Designing a minibinder against chorismate mutase

The target is chorismate mutase from an Acidobacteriota bacterium.

Target sequence: MMSETTQVSRMEVDRRIAEIRDRMDDLDEALVNLLNERATCARDIGCLKGKVGLAVYQPGREVEVLKNVQSRNKGPLEDGAVVRLFKEIINEAKRLEESHSSG

Starting binder sequence: DAELRIKIENTKEMIEIALEAMEEAAEQAPDRLARVSADGNLSESEKMAKFQMIEEEHGEDYSIIVKILKELKKRLAELEAELAEAENQ

This is the structural model for those sequences.
């Protein structure tokens, strides 16, 4: 039985997908830049803390950051997804701080 | 209600993260105190000052985690009550 449902051509769909993918490529570049800016801040804070003997890693501050990013989430990502992504971002920043102090 | 169940799951995940942070905080302080205690370049008064700094810092960090845990447990109870109510409709 022939359906009367779709009016959007495959060529139009392909063009729209390409446009969205181009937008995503731009977003990915911006995300990489923001991640490195954040990592630089984290490294600089760690260096300052090391100079005065403060703990570089503060578990309470980490949980506070995760709660804050969750509260700022407007979707469409679920709160849990945002938290898991930021936990990985924090973990990589901690690895950078460890390698920086080693040399 | 699928939306409520997802919110409950996310809240439980945050509680687990906060509980892990509490354990990490508890593990960190003894190592820092031991390093100060063993530092031959510090006078006894310098060691005491650093011990106090570490204890104050640890206490502040711990209080942040406890506050967050209280908020999360309250949120979880609210969500679970909402789910129970929705399932009774």
């Amino acid at each position: 039985m022939m359906s009367e449902t779709t009016q959007v051509s495959r060529m139009e769909v392909d063009r729209r997908i390409a446009e969205i993918r181009d937008r995503m490529d731009d977003l990915d570049e911006a995300l990489v830049n923001l991640l490195n800016e954040r990592a630089t801040c984290a490294r600089d804070i760690g260096c300052l803390k090391g100079k005065v003997g403060l703990a570089v890693y503060q578990p309470g501050r980490e949980v506070e950051v995760l709660k804050n990013v969750q509260s700022r989430n407007k979707g469409p990502l679920e709160d849990g997804a945002v938290v898991r992504l930021f936990k990985e971002i924090i973990n990589e920043a901690k690895r950078l701080e460890e390698s920086h102090s080693s040399g | 209600d699928a939306e409520l169940r997802i919110k409950i799951e996310n809240t439980k995940e945050m509680i687990e993260i906060a509980l892990e942070a509490m354990e990490e905080a508890a593990e960190q302080a003894p190592d820092r105190l031991a390093r100060v205690s063993a530092d031959g370049n510090l006078s006894e008064s310098e060691k005491m000052a650093k011990f106090q700094m570490i204890e104050e810092e640890h206490g502040e960090d711990y209080s942040i985690i406890v506050k967050i845990l209280k908020e999360l447990k309250k949120r979880l109870a609210e969500l679970e009550a909402e789910l129970a109510e929705a399932e009774n409709q």

All structures and outcomes here come from computer prediction, and none is measured.

Are the binder swaps E57M and D61E harmful or helpful to the complex? Prediction: harmful, so the starting design stays. In that design, both residues reach from the binder's second helix to the target's backbone: E57 hydrogen-bonds to it at A55, and D61 at G60 and R61. A methionine side chain is a poor hydrogen-bond partner, and glutamate may reach too far to replace aspartate. The mutant cannot be placed reliably on the target, so this reasoning rests on the old contacts alone.

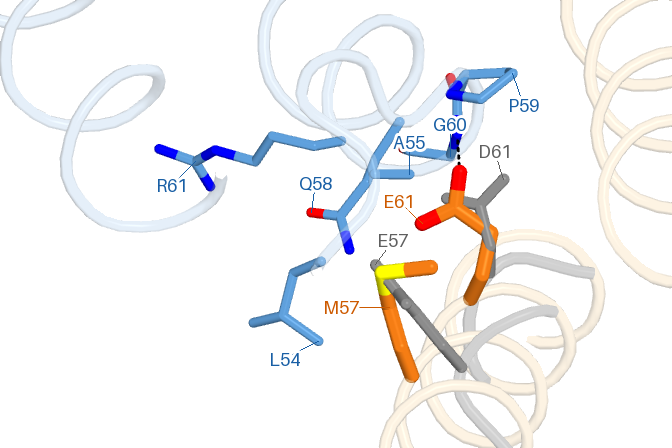
Binder swaps D61E and E57M near target A55, Q58, G60 and R61, with old side chains gray, new ones orange and target residues blue. Only one of the repeated predictions is pictured each time, with dashes for its possible hydrogen bonds; some don't hold up in repeat predictions, and the text doesn't count them.

Is the E24L and E57I mutant a stronger binder than the starting design? Prediction: no, about equivalent, and it is set aside. On the binder's first helix, L24 still rests against target Y57 but gives up the hydrogen bond. Binder I57 keeps contact with target L54 while losing the bonds to A55 and Q58. Those bonds seem dispensable here, although removing a negative charge near target E62 could offset their loss.

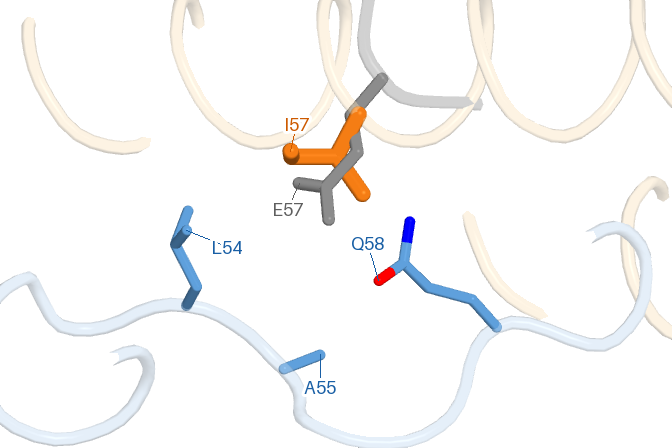
Binder swap E57I beside target L54, A55 and Q58.

What do A18P and R32H do to binding? Prediction: they weaken it. Binder H32 preserves arginine's hydrogen bond to the backbone of target G53 and adds contact with L54, while binder P18 presses on target V63, which alanine only grazes. These contacts do not explain the loss. Proline lacks the backbone hydrogen that a helix needs, so strain in the first helix is a plausible cause.

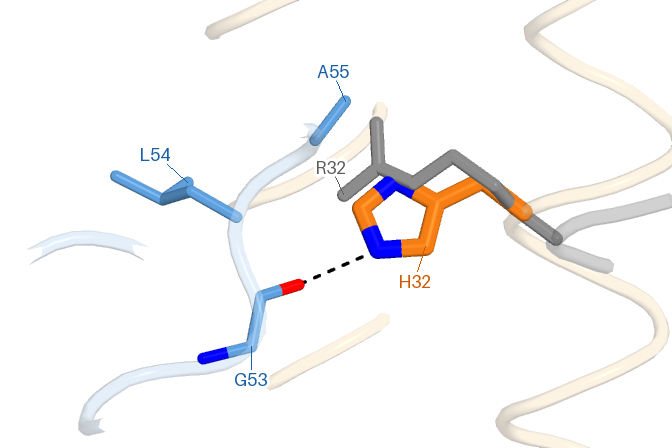
Binder swap R32H beside target G53, L54 and A55.

What happens to affinity when I64L and E71F enter the binder? Prediction: it holds about steady, and neither swap is kept. Binder L64 stays against target G60 and also reaches target E64. Farther along the second helix, F71 lies against target K67 where glutamate forms a salt bridge, and the bridge from binder E13 to target R84 also disappears. Added packing may roughly balance the lost charge pairing.

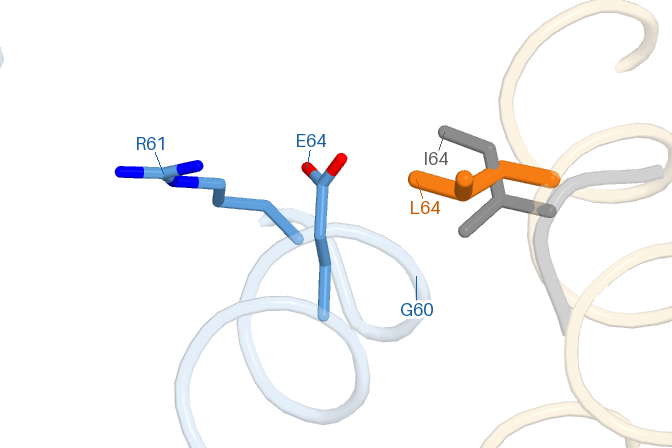
Binder swap I64L beside target G60, R61 and E64.

Gain, loss or no change from I6V and D61T? Prediction: loss. Binder I6 only brushes target E78, so valine has little contact to lose. Binder T61, however, hardly reaches target P59 and G60 and drops the backbone bonds to G60 and R61. These residues begin a target helix, where exposed backbone NH groups welcome an aspartate, making D61T the likelier cause.

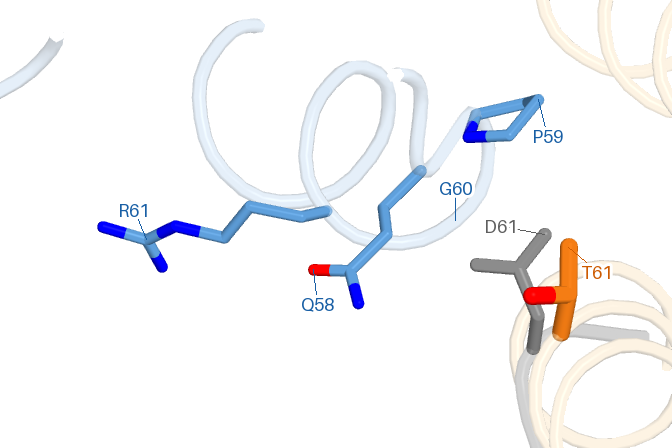
Binder swap D61T beside target Q58, P59, G60 and R61.

In short, what is the expected effect of N10H and I68W? Prediction: diminished binding. Binder H10 keeps contact with target G80 and adds E78, while binder W68 stays on target V63 and K67 but leaves E64. Elsewhere, binder M14 parts from target L66, and binder A21 from target P59. The larger rings may nudge the binder out of its seat, even though some new contacts form.

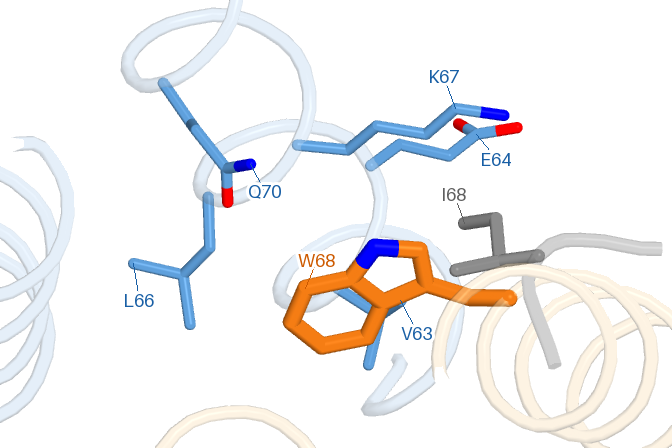
Binder swap I68W beside target V63, E64 and K67.

Do N10D and I64K harm or help the complex? Prediction: they help, and this mutant becomes the best design so far. Binder K64 retains isoleucine's contact with target G60 and adds a salt bridge to target E64, as suits a long carbon chain with a positive tip. Binder D10 remains against target G80 and now hydrogen-bonds to its backbone, despite the like charge of target E78 nearby. Either swap, or both, could supply the gain.

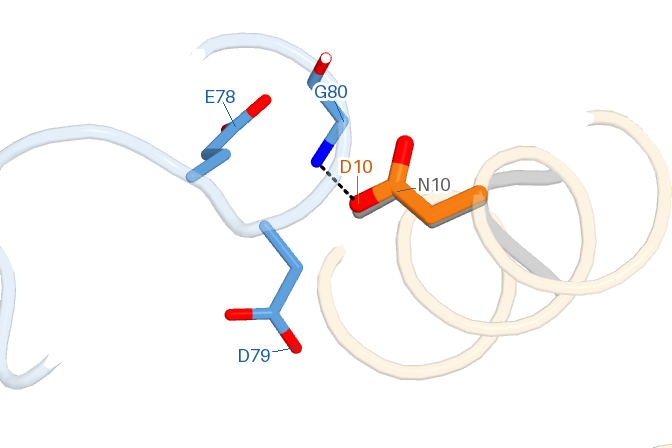
Binder swap N10D beside target E78, D79 and G80.

Does the R32Y, D61Q and E71Q mutant bind more strongly than the best design so far? Prediction: no, more weakly. Binder Y32 and Q61 preserve the hydrogen bonds to the target's backbone, though they lose contact with target A55 and P59, respectively. Binder Q71 trades a salt bridge with target K67 for a hydrogen bond. Each swap removes a charge, which suggests that neutral partners may serve less well even when hydrogen bonds survive.

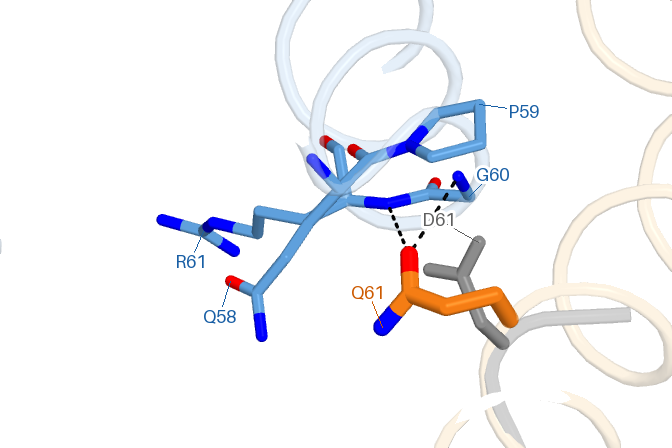
Binder swap D61Q beside target Q58, P59, G60 and R61.

What do D10N, E13K and E57N do to binding? Prediction: they weaken it. Binder N10 loses aspartate's hold on target G80, and binder N57 keeps the backbone bond to target A55 but loses the bond to Q58. Binder K13 has no lasting contact, whereas glutamate pairs with target R84. Placing a positive charge near that arginine is probably unfavorable, though its share of the loss cannot be separated.

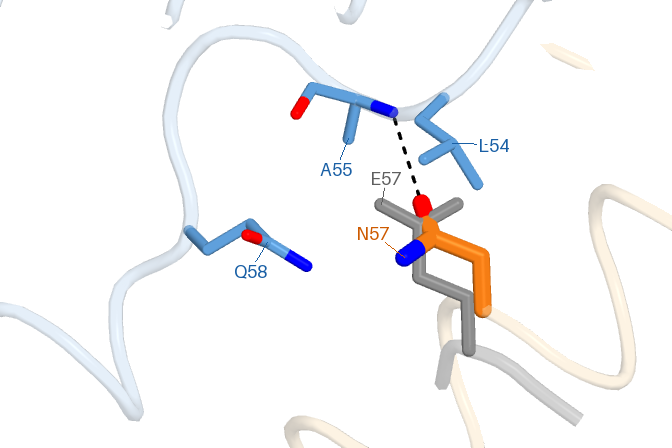
Binder swap E57N beside target L54, A55 and Q58.

What happens to affinity with E13K, A21I and E57I? Prediction: it falls sharply. Binder K13 again forfeits the salt bridge to target R84, and binder I57 loses the bonds to target A55 and Q58. Binder I21 extends beyond alanine's contact with target P59 to E62 and V63, possibly crowding a close approach. Since E57I also appears in a neutral mutant, suspicion falls more on the other swaps.

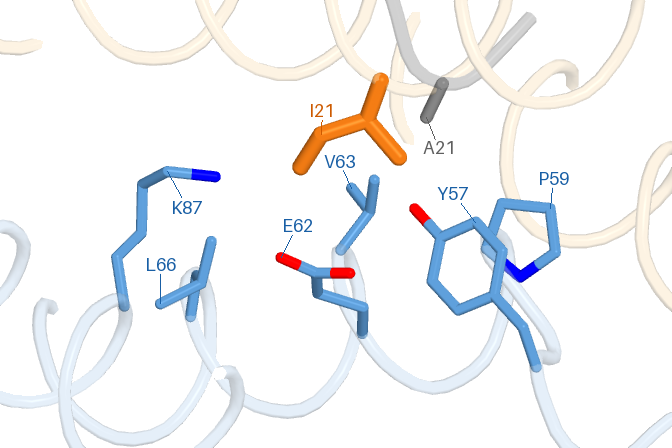
Binder swap A21I beside target P59, E62 and V63.

Gain, loss or no change from Q28T, D61T and I68Y? Prediction: a large loss. The mutant has no dependable modelled position, so only the old contacts offer clues. Binder Q28 bonds to the target's backbone at Y57, and binder D61 at G60 and R61. Threonine may be unable to reproduce those bonds, and tyrosine may be too bulky where binder I68 meets target V63, E64 and K67.

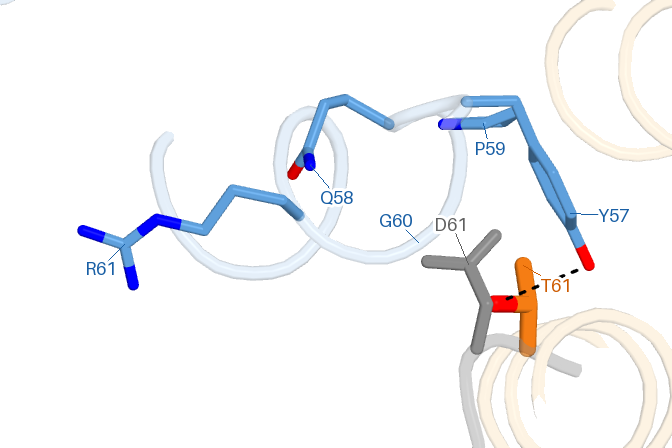
Binder swap D61T beside the target stretch from Y57 to R61.

Briefly, how are E9S, M14F and I68V expected to affect binding? Prediction: they enhance it, and all are carried forward. Binder F14 keeps methionine's contacts with target L66, K67 and V83 and adds Q70, so its ring may cover this largely nonpolar patch better. The smaller binder V68 still meets target V63 and K67, and binder position 9 has no stable contact before or after. Binder D10 also exchanges its bond to target G80 for a salt bridge with R84. F14 is an appealing explanation, but it is not tested alone.

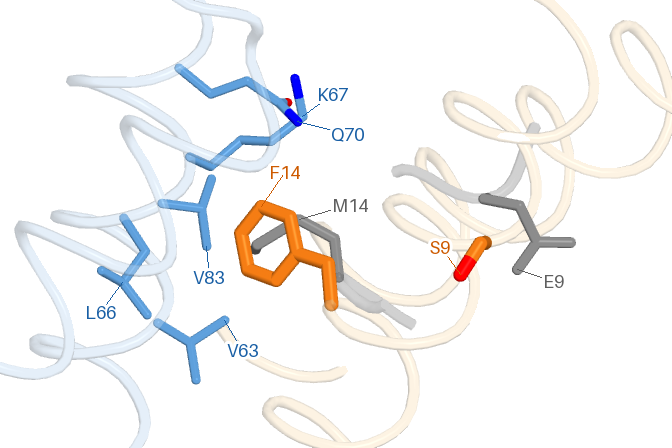
Binder swaps M14F and E9S, with target L66, K67, Q70 and V83.

Are F14Y and A21E harmful or helpful to the complex? Prediction: very harmful. No trustworthy arrangement of the complex emerges, leaving the cause uncertain. Tyrosine adds a hydroxyl where binder F14 meets target L66 and V83, and glutamate adds bulk and charge where binder A21 meets target P59, near acidic E62. Burying either polar group without a partner could be costly.

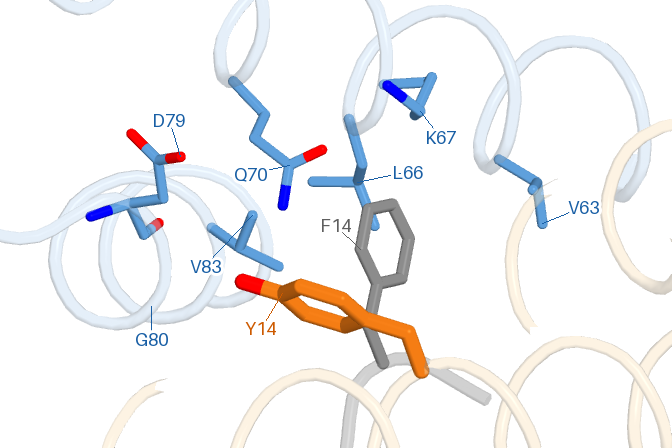
Binder swap F14Y, overlaid on the earlier design's pose, beside target L66, K67, Q70 and V83.

Is the E57F and K64Q mutant a stronger binder than the best design so far? Prediction: no, much weaker. Binder F57 lies against target L54, A55 and Q58 without glutamate's hydrogen bonds. Binder Q64 still touches target G60 and E64 without lysine's salt bridge. Given the neutral mutant containing E57I, the ring's bulk or the missing bridge may matter more than the lost hydrogen bonds.

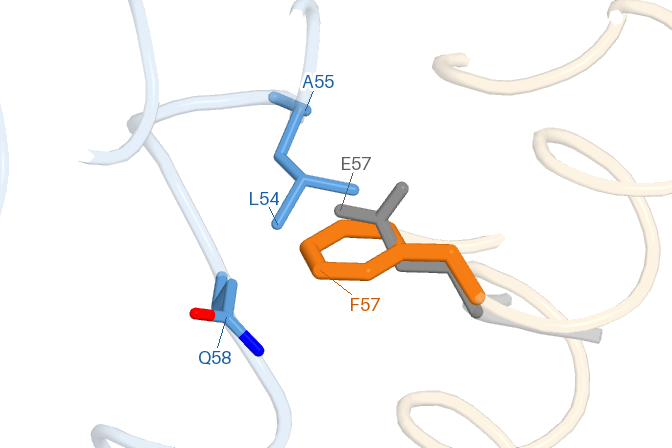
Binder swap E57F beside target L54, A55 and Q58.

What do F14M and R32Y do to binding? Prediction: they weaken it greatly. Back as methionine, binder position 14 keeps target L66 and V83 and picks up V63, but lets go of K67 and Q70. Binder Y32 stays on target A55 without arginine's bond to the G53 backbone. The result fits a preference for phenylalanine, although R32Y could also account for much of the drop.

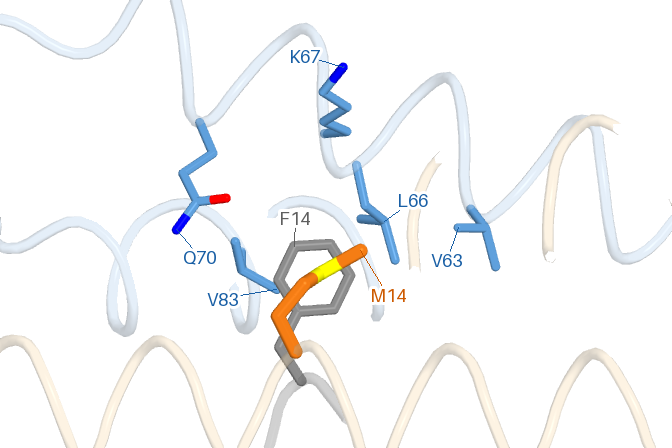
Binder swap F14M beside target V63, L66, K67, Q70 and V83.

What happens to affinity when E24F and V68M are introduced? Prediction: it falls. Binder F24 adds contact with target Y57 to glutamate's contact with P59, and binder M68 meets target V63 and K67 just as valine does. Binder A25 slips off target P59. The contacts give no clear explanation, though the larger side chains may fit less comfortably.

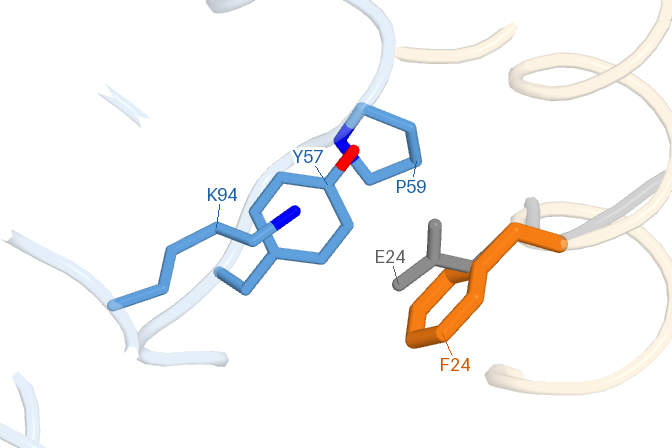
Binder swap E24F beside target Y57, P59 and K94.

Gain, loss or no change from E24D and H58E? Prediction: gain, and both swaps are kept. Binder E24 rests only on target P59 in the best design so far, while the shorter D24 also touches and hydrogen-bonds to target Y57. Binder E58 just grazes target A55, where histidine has no lasting contact. A better-placed carboxylate at position 24 is the simplest reading, but H58E may contribute.

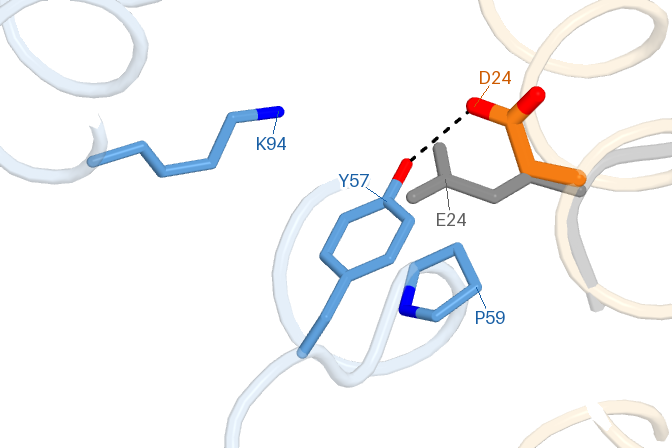
Binder swap E24D beside target Y57, P59 and K94.

This mutant is the best design overall, carrying E9S, N10D, M14F, E24D, H58E, I64K and I68V. It is predicted to bind far better than the starting design, and its interface is modelled with confidence.

Final binder sequence: DAELRIKISDTKEFIEIALEAMEDAAEQAPDRLARVSADGNLSESEKMAKFQMIEEEEGEDYSKIVKVLKELKKRLAELEAELAEAENQ

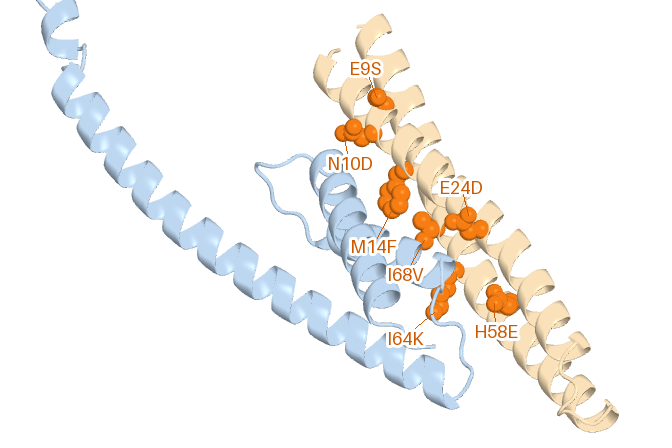
The whole final complex, with the target pale blue, the binder pale orange and side chains that differ from the start as orange spheres.

What, then, does this target want from a binder? Because the swaps come in groups, each preference is an inference. On the binder's first helix, the predictions favor phenylalanine at 14 against target L66, K67, Q70 and V83, and acidic residues at 10 and 13 to pair with target R84. They also favor a small alanine at 21 against target P59 and aspartate at 24 beside target Y57. Binder Q28 and R32 supply long polar side chains that bond to the target's loop backbone, while binder I17 rests on target K87.

On the second helix, the predictions favor aspartate at 61 to cap the target helix at G60 and R61, and lysine at 64 to pair with target E64. Glutamate at 57 suits the target loop at L54 and A55, though isoleucine is tolerated in one setting. Nonpolar side chains complete the surface, with binder I65 on target P59 and G60, a compact binder V68 on target V63 and K67, and binder L72 on target K67.

The predictions disfavor mutants that replace binder D61 or R32, put proline at 18 or place lysine at 13. They likewise argue against tyrosine at 14, phenylalanine at 24 or 57, larger residues at 21, and long or aromatic side chains at 68. Mutants with added contacts often fare worse, so what the predictions favor is a side chain matched in size and charge to its own patch of the target.